# A helical minibinder against an ArsR family regulator

An arginine stood on one helix of the target, its positive charge set among leucine and phenylalanine side chains. Together with a largely nonpolar stretch of another helix, this surface formed the site for a 79-residue minibinder. The target was an ArsR family transcriptional regulator from Eubacteriales, or possibly one domain of it.

Target sequence: MDDVKMIHSITEPTRFRILRLLFEHHYCVRALAKKLDISESAVSQHMRILRECGIVHGEKMGYQVHYRIERERLTRLFDGMAERLCAYPKGGKVTEQCTCEFMPECLCRGKRA

Starting binder: SLEERRERRKQAYMREIRRLMRRLRRMIRRGASPEEILRVKKRALSLALQAFFMFYEPEDEEIKRFLDEAFEFLDKVLN

Co-folded model of the target and the binder:
């Protein structure tokens, strides 16, 4: 899964709150539903998405499955972001000329302004 | 409590990010290699992004100011 799809999956408001809770402690679906004030069914659907991303996993604890965050996967996500930001060139001053890959087409259409 | 545990973890992240930023200042001052500096910059930036993701709240002025300062400083390292 590429990082863009991962970021999209984990920043949905409810899944974001789920991940913040799991950062502090492991929880089962019922506990997450209580914490978030939503149905267990809704939590289960969110957990499926998070499991498919590889950012959480379930472990059996007694009669319940408890979920934990995959700390290594989270670390890799943020390490990858840091890598990209450090590779991002420090911008020069904004130029008055369009330099995008569509500039030949833009010149035909945008020059009259 | 859960709130106290979260606050301790937030403060621990802030302390480690500060430690790395101080280390970066020392490395720059002594002329450490760009490769060594970049390695520490990446670690500090990774932790700052993590702290933002896990702890940032619009109403928490402490973390907001801290992360603003951290990202501003780190952006200038090696630039």
């Amino acid at each position: 899964m590429d990082d863009v799809k991962m970021i999209h999956s984990i920043t949905e408001p409810t899944r974001f709150r789920i991940l913040r809770l799991l950062f502090e402690h492991h929880y089962c679906v019922r506990a997450l539903a209580k914490k978030l004030d939503i149905s267990e069914s809704a939590v289960s659907q969110h957990m499926r998405i998070l499991r498919e991303c590889g950012i959480v996993h379930g472990e059996k604890m007694g009669y319940q499955v408890h979920y934990r965050i995959e700390r290594e996967r989270l670390t890799r996500l943020f390490d990858g972001m840091a890598e990209r930001l450090c590779a991002y060139p420090k911008g020069g001053k904004v130029t008055e000329q369009c330099t995008c890959e569509f500039m030949p087409e833009c010149l035909c259409r945008g020059k009259r302004a | 409590s859960l709130e106290e545990r979260r606050e301790r973890r937030k403060q621990a992240y802030m302390r480690e990010i500060r430690r790395l930023m101080r280390r970066l200042r020392r490395m720059i001052r002594r002329g450490a290699s760009p490769e060594e500096i970049l390695r520490v910059k990446k670690r500090a930036l990774s932790l700052a992004l993590q702290a933002f993701f896990m702890f940032y709240e619009p109403e928490d002025e402490e973390i907001k100011r801290f992360l603003d300062e951290a990202f501003e400083f780190l952006d200038k390292v090696l630039n």

Every structure and outcome below was computed, and no claim about binding was checked by experiment.

In the starting model, the binder's first helix lay against target Phe23 and Glu24. Its second helix ran along the target from Cys86 to Phe78 and ended beside Arg20, while its third reached target Lys90. At each step a script made one or more replacements in the incumbent, the best binder up to that point.

## Step 1. Arg9Tyr/Leu38Tyr/Leu49Ile/Glu57Thr

With Arg9Tyr/Leu38Tyr/Leu49Ile/Glu57Thr, predicted binding moved sharply downward, and the starting design remained the incumbent. The variant could not be placed reliably on the target. Binder Arg9 and Glu57 had formed salt bridges with target Glu24 and Arg20, Leu38 had touched target Cys86, and Leu49 had rested on target Phe78, Met81, Ala82 and Leu85. With both charge pairing and nonpolar shape altered, no single replacement could be blamed.

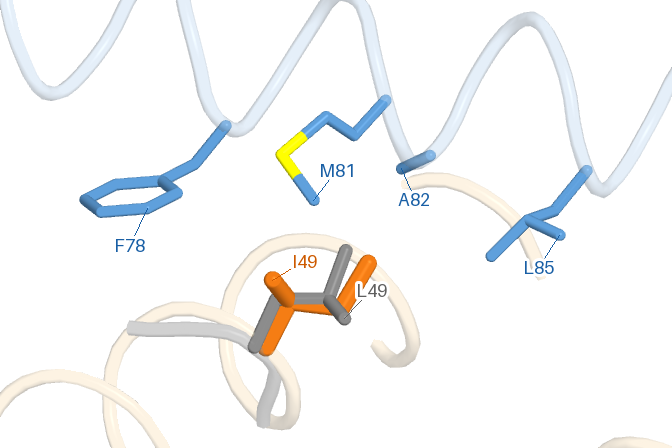
Leu49Ile beside target Phe78, Met81, Ala82 and Leu85, with the old side chain gray, the new one orange and target residues blue, as in all close-ups. Throughout, dashed lines are the polar contacts of just the one model drawn; the text follows the consensus of the predictions, so the two can differ.

## Step 2. Asp75Trp

For the Asp75Trp variant, predicted affinity fell relative to the incumbent, which was kept. On the binder's third helix, Asp75 had paired with target Lys90, whereas tryptophan lay against target Tyr88. The new aromatic contact apparently did not repay the loss of a complementary charge.

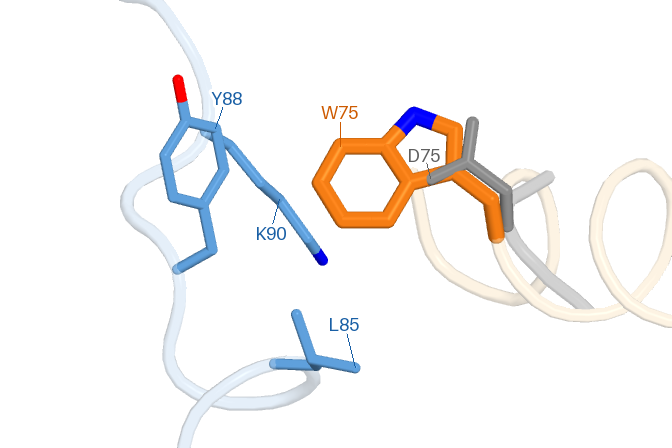
Asp75Trp with target Leu85, Tyr88 and Lys90.

## Step 3. Lys41Arg

Lys41Arg, compared with the incumbent, produced looser predicted binding and was dropped. Both side chains touched target Cys86 from the second helix, and both carried a positive charge. Farther along, binder Met54 stopped packing against target Arg20, but the contacts offered no clear explanation.

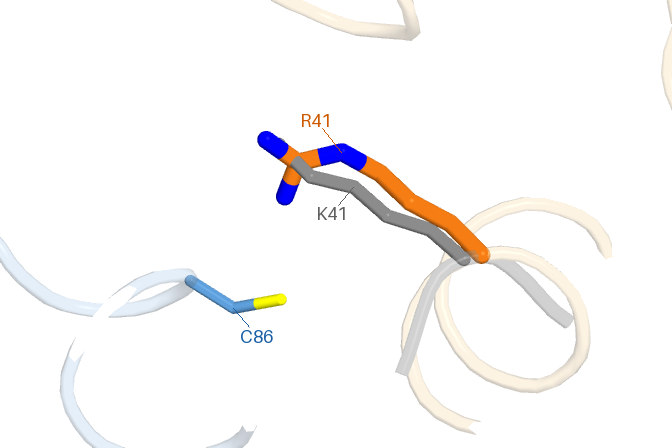
Lys41Arg next to target Cys86.

## Step 4. Leu49Val

Leu49Val sent predicted binding steeply downward and was discarded. Leucine had extended from the second helix into the patch formed by target Phe78, Met81, Ala82 and Leu85; with valine, no dependable complex emerged. Valine is shorter, branches close to the backbone and is less at home in a helix, so being nonpolar was probably not enough here.

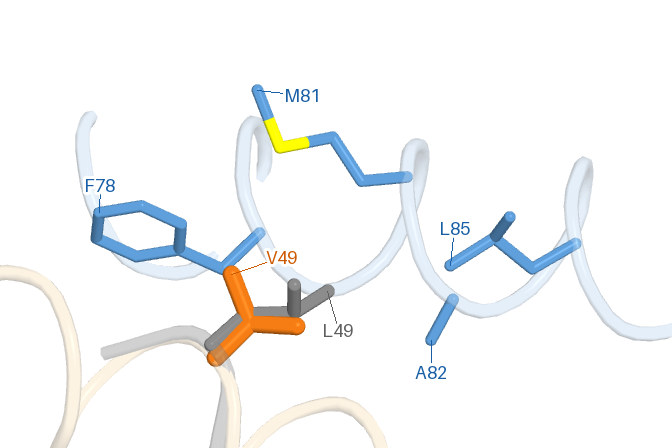
Leu49Val facing target Phe78, Met81, Ala82 and Leu85.

## Step 5. Met54Leu

For the Met54Leu variant, predicted affinity rose, and it became the incumbent. Near the end of the second helix, leucine preserved the contact with target Phe23 and the hydrogen bond from the binder's backbone to target Arg20, although it no longer packed against that arginine. Neighboring binder Phe53 now reached target Leu74. The benefit may have come from a small resettling of the helix end in its nonpolar surroundings.

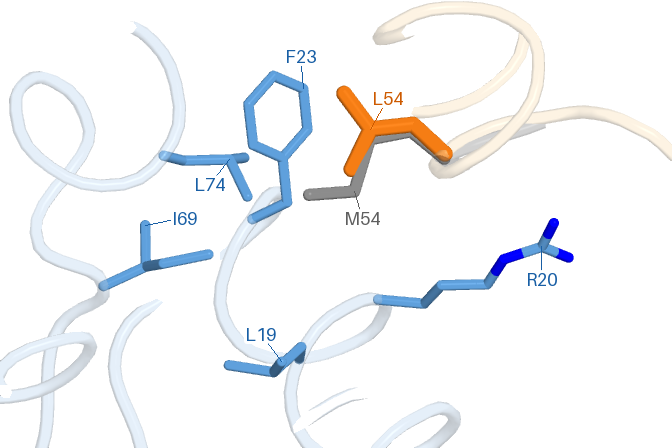
Met54Leu among target Leu19, Arg20, Phe23, Ile69 and Leu74.

## Step 6. Arg9Val/Tyr13His/Phe55Pro/Tyr56Lys

Arg9Val/Tyr13His/Phe55Pro/Tyr56Lys gave far looser predicted binding than the incumbent and was rejected. No trustworthy binding arrangement was found. Binder Arg9, Tyr13 and Phe55 had all leaned on target Phe23, and the backbone of Tyr56 had hydrogen-bonded to target Arg20. Thinner cover for the phenylalanine, a proline in the helix and a lysine near the arginine were all plausible, but inseparable, causes.

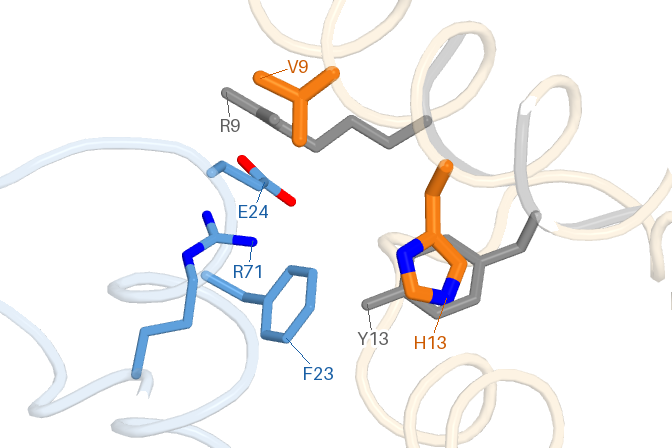
Arg9Val and Tyr13His with target Phe23, Glu24 and Arg71.

## Step 7. Phe55Met

Phe55Met moved predicted binding in neither direction to any real degree, and the incumbent stayed. Methionine took over the contact with target Phe23, suggesting that a flexible nonpolar chain could stand in for the ring. Elsewhere, binder Leu54 gained contact with target Leu74, while binder Leu2 parted from target Glu24.

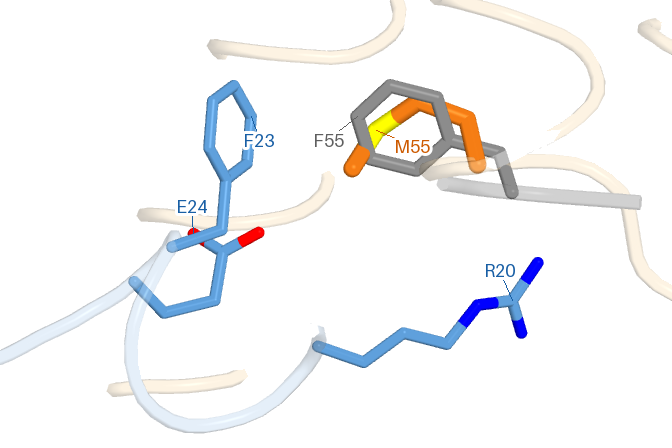
Phe55Met near target Arg20, Phe23 and Glu24.

## Step 8. Leu2Met/Lys41Tyr/Phe55Met/Tyr56Thr

For the Leu2Met/Lys41Tyr/Phe55Met/Tyr56Thr variant, predicted affinity fell far below that of the incumbent, which was retained. The original residues had met target Glu24, Cys86, Phe23 and Arg20, respectively, but the variant's position was too uncertain to assign contacts. Since Phe55Met alone had been tolerated, suspicion rested on the other replacements or on the combination.

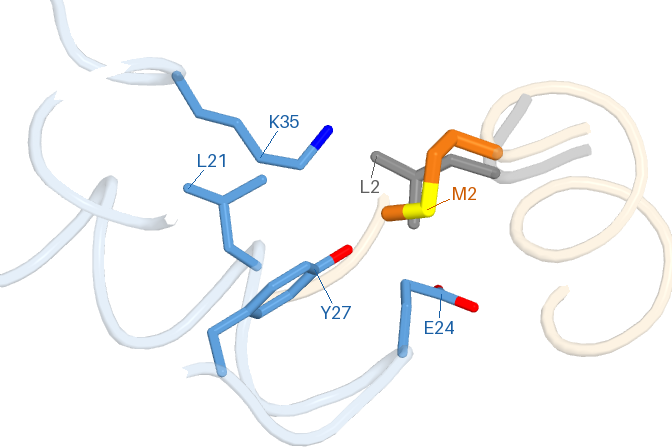
Leu2Met with target Leu21, Glu24, Tyr27 and Lys35.

## Step 9. Leu45His

Leu45His produced much looser predicted binding than the incumbent and was set aside. Leucine, a helical turn from binder Leu49, had covered target Ala82 and Leu85. Histidine touched only the alanine, although Leu49 picked up contact with target Leu85. A polar, rigid ring was probably a poor match for a surface that offered its nitrogens no side-chain partner.

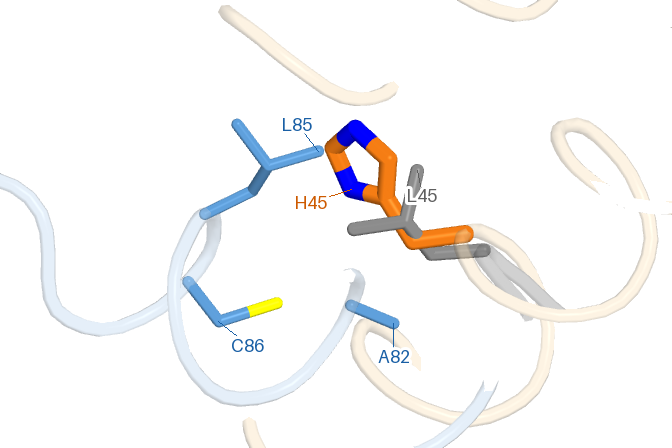
Leu45His opposite target Ala82, Leu85 and Cys86.

## Step 10. Arg9His

With Arg9His, predicted binding moved upward, and the variant became the incumbent, carrying Leu54 with it. On the first helix, arginine had touched target Phe23 and formed a salt bridge with Glu24, but it also lay close to the like charge of target Arg71. Histidine packed against both Phe23 and Glu24 and hydrogen-bonded to the latter. A mostly neutral ring seemed to satisfy the glutamate without the repulsion, even though binder Leu49 lost touch with target Met81.

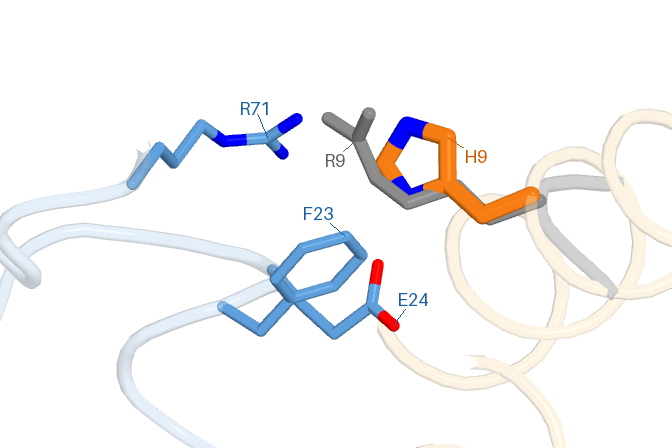
Arg9His with target Phe23, Glu24 and Arg71.

## Step 11. Phe53Ile

For the Phe53Ile variant, predicted affinity fell, so phenylalanine was kept. Its ring had reached from the second helix to target Ile10, Phe16, Leu74 and Phe78. Isoleucine retained the two phenylalanines and the backbone hydrogen bond to target Arg20, but missed Ile10 and Leu74. The smaller side chain apparently left this nonpolar pocket underfilled.

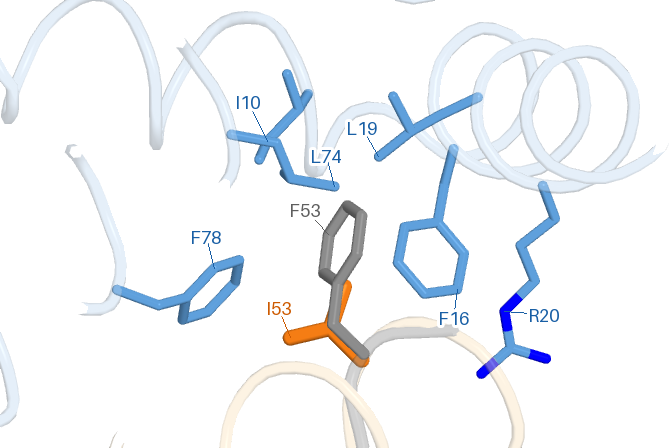
Phe53Ile among target Ile10, Phe16, Leu19, Arg20, Leu74 and Phe78.

## Step 12. Arg5Ala/Arg6Gly/His9Glu/Lys42Arg

Arg5Ala/Arg6Gly/His9Glu/Lys42Arg yielded far looser predicted binding than the incumbent and was not adopted. The first helix largely released target Glu24: Ala5 lacked the arginine's hydrogen bond to its backbone, Gly6 only grazed it, and Glu9 held only target Phe23. Binder Leu2 shifted from Glu24 to target His25. On the second helix, Arg42 still touched target Glu83 and Cys86, but without lysine's salt bridge to Glu83. Any of these losses could have contributed, as could placing an acid near target Glu24.

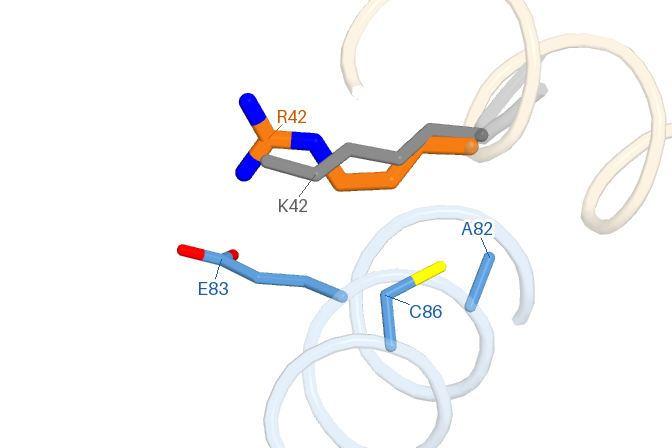
Lys42Arg with target Ala82, Glu83 and Cys86.

## Step 13. Leu49Arg

Leu49Arg drove predicted binding far downward, leaving the incumbent in place. Leucine had rested on target Phe78, and the arginine variant found no credible seat on the target. Burying a charge in this nonpolar patch would be costly. Taken with the valine result, this suggested that the position was sensitive to both shape and polarity.

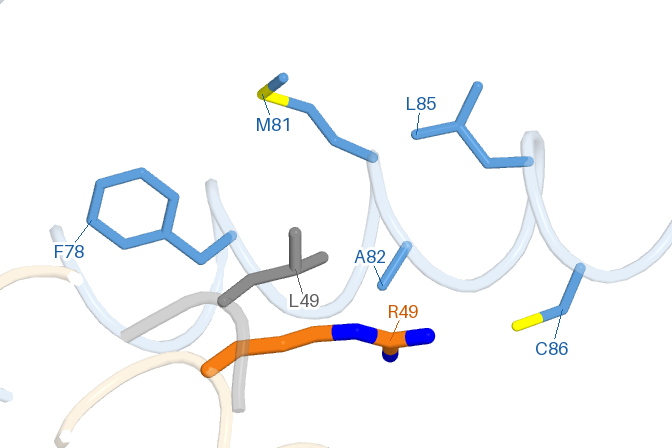
Leu49Arg facing target Phe78, Met81, Ala82, Leu85 and Cys86.

## Step 14. Ala32Glu

For the Ala32Glu variant, predicted affinity stayed about level, and the replacement was not carried forward. Neither residue made lasting contact with the target from this binder loop, which probably explained why the added charge mattered little. Binder Leu49 regained target Met81 without evident benefit.

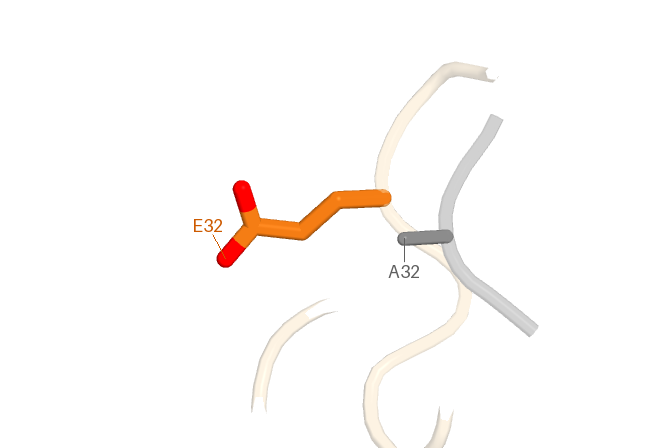
Ala32Glu, with no target residue near enough to be drawn.

## Step 15. Glu57Asp

Glu57Asp produced roughly equivalent predicted binding, and the incumbent stood. From the loop after the second helix, glutamate had formed a salt bridge with target Arg20; the shorter aspartate made no persistent contact. Binder Leu49 again recovered target Met81. The salt bridge thus appeared dispensable, at least while a negative charge remained nearby.

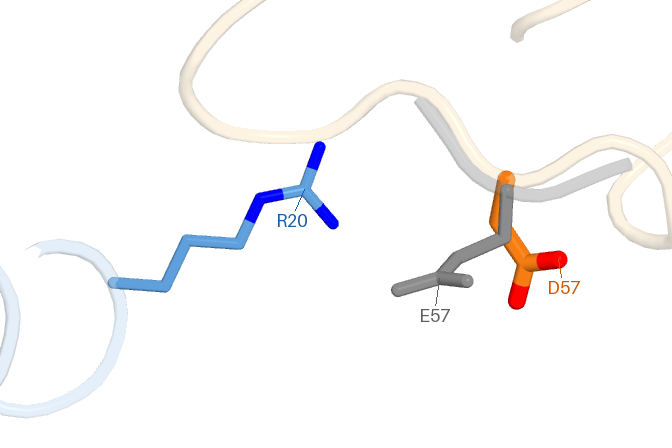
Glu57Asp beside target Arg20.

## Step 16. Leu45Met

Leu45Met left predicted binding essentially where it was and was not retained. Methionine kept target Ala82 and traded Leu85 for Cys86. Binder Leu38 lost that cysteine, while binder Leu49 added target Met81, Ala82 and Leu85. Unlike histidine, a pliable nonpolar chain seemed to let the neighboring side chains share out the surface at little cost.

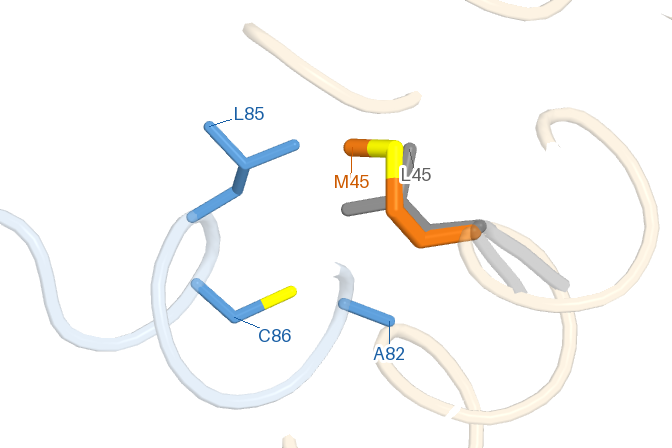
Leu45Met opposite target Ala82, Leu85 and Cys86.

## Step 17. Lys42Met

For the Lys42Met variant, predicted affinity fell relative to the incumbent, so lysine stayed. Methionine lay against target Glu83 and Cys86 as lysine had, and binder Leu49 gained target Ala82, but the salt bridge to Glu83 was gone. Because the two chains are similar in shape, the missing charge pair was the likeliest cause.

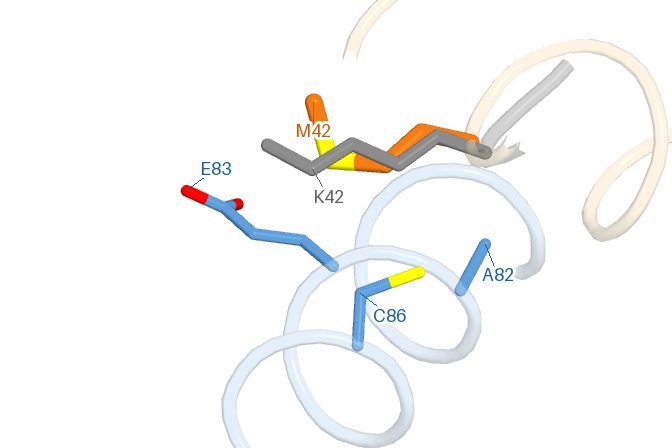
Lys42Met with target Ala82, Glu83 and Cys86.

## Step 18. Phe52Gln/Leu54Met/Lys64Glu/Leu78Gly

Phe52Gln/Leu54Met/Lys64Glu/Leu78Gly produced tighter predicted binding and became the incumbent. The restored Met54 kept leucine's backbone hydrogen bond to target Arg20 and its contacts with target Phe23 and Leu74, and also packed against the arginine. Binder Leu49 added target Met81, Ala82 and Leu85, while binder Phe53 lost target Leu74. Position 52 only brushed Arg20 before and after, and binder positions 64 and 78 remained out of steady contact.

No replacement could be credited alone. Leucine had outperformed methionine in step 5, so the preference at position 54 may have depended on the rest of the binder.

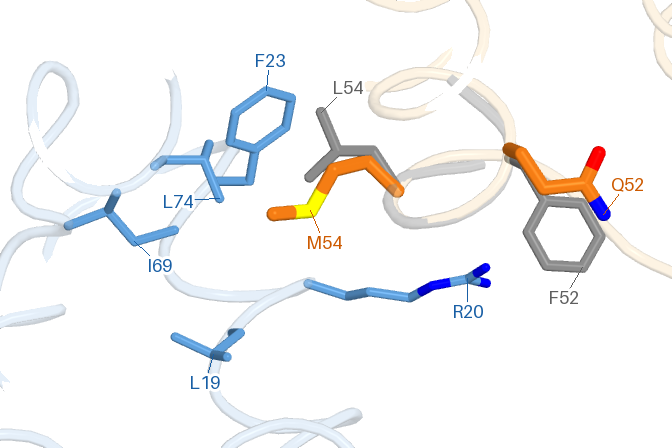
Leu54Met and Phe52Gln with target Leu19, Arg20, Phe23, Ile69 and Leu74.

## Step 19. Arg5Lys/Gln50Ser/Tyr56Gln/Glu57Tyr

With Arg5Lys/Gln50Ser/Tyr56Gln/Glu57Tyr, predicted binding turned sharply downward, and the incumbent was kept. Lys5 merely skimmed target Glu24 and His25, losing the arginine's hydrogen bond, although the backbone of binder Arg6 gained one to Glu24. Ser50 still touched target Phe78.

Around target Arg20, binder residues 53 and 56 lost their backbone hydrogen bonds, and Tyr57 offered one in place of the salt bridge. Binder Met54 also stopped packing against target Arg20 and Leu74. This disrupted network was a likely cause, though no individual replacement could be tied to it.

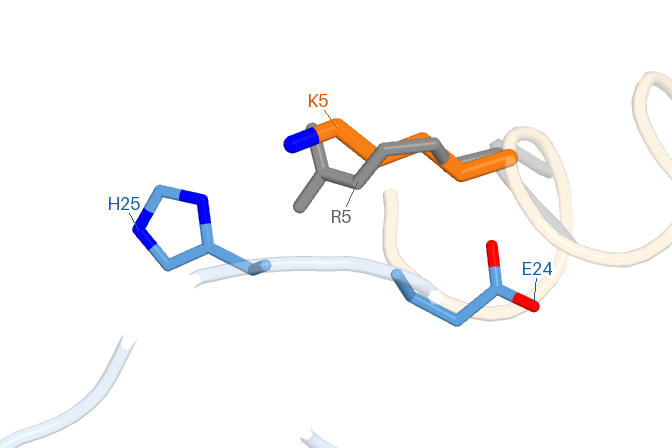
Arg5Lys near target Glu24 and His25.

## The resulting design

The best design overall came from step 18. It differed from the start by Arg9His/Phe52Gln/Lys64Glu/Leu78Gly, position 54 having returned to methionine. Its interface was modelled with confidence, and its predicted binding was far better than that of the starting binder.

Final binder: SLEERRERHKQAYMREIRRLMRRLRRMIRRGASPEEILRVKKRALSLALQAQFMFYEPEDEEIERFLDEAFEFLDKVGN

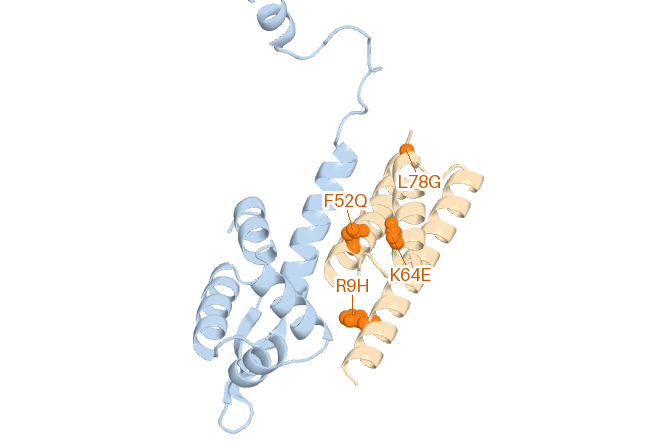
The final complex, with the target pale blue, the binder pale orange and the side chains that differ from the start as orange spheres.

## What the target asked of a binder

The predictions favored a nonpolar stripe along the binder's second helix: leucine or methionine at 45 over target Ala82, leucine at 49 against target Phe78 and its neighbors, and a large aromatic ring at 53 reaching target Ile10 and Phe16. Position 54 accepted leucine or methionine, and position 55 phenylalanine or methionine, both beside target Phe23.

Around this core, the models favored matched polar partners: binder His9 for target Glu24, Lys42 for target Glu83 and Asp75 for target Lys90. Lysine was preferred to arginine at 41, for unclear reasons. The best design held target Arg20 through the backbone of binder residues 53, 54 and 56, while the salt bridge from Glu57 seemed less important.

The predictions argued against polar or charged side chains in the stripe, shorter branched residues at 49 or 53, and removal of the charges at 42 and 75. They also disfavored combinations that loosened the hold on target Arg20 or Glu24, or brought a positive charge back beside target Arg71, as far as the comparison of histidine with arginine at position 9 could show.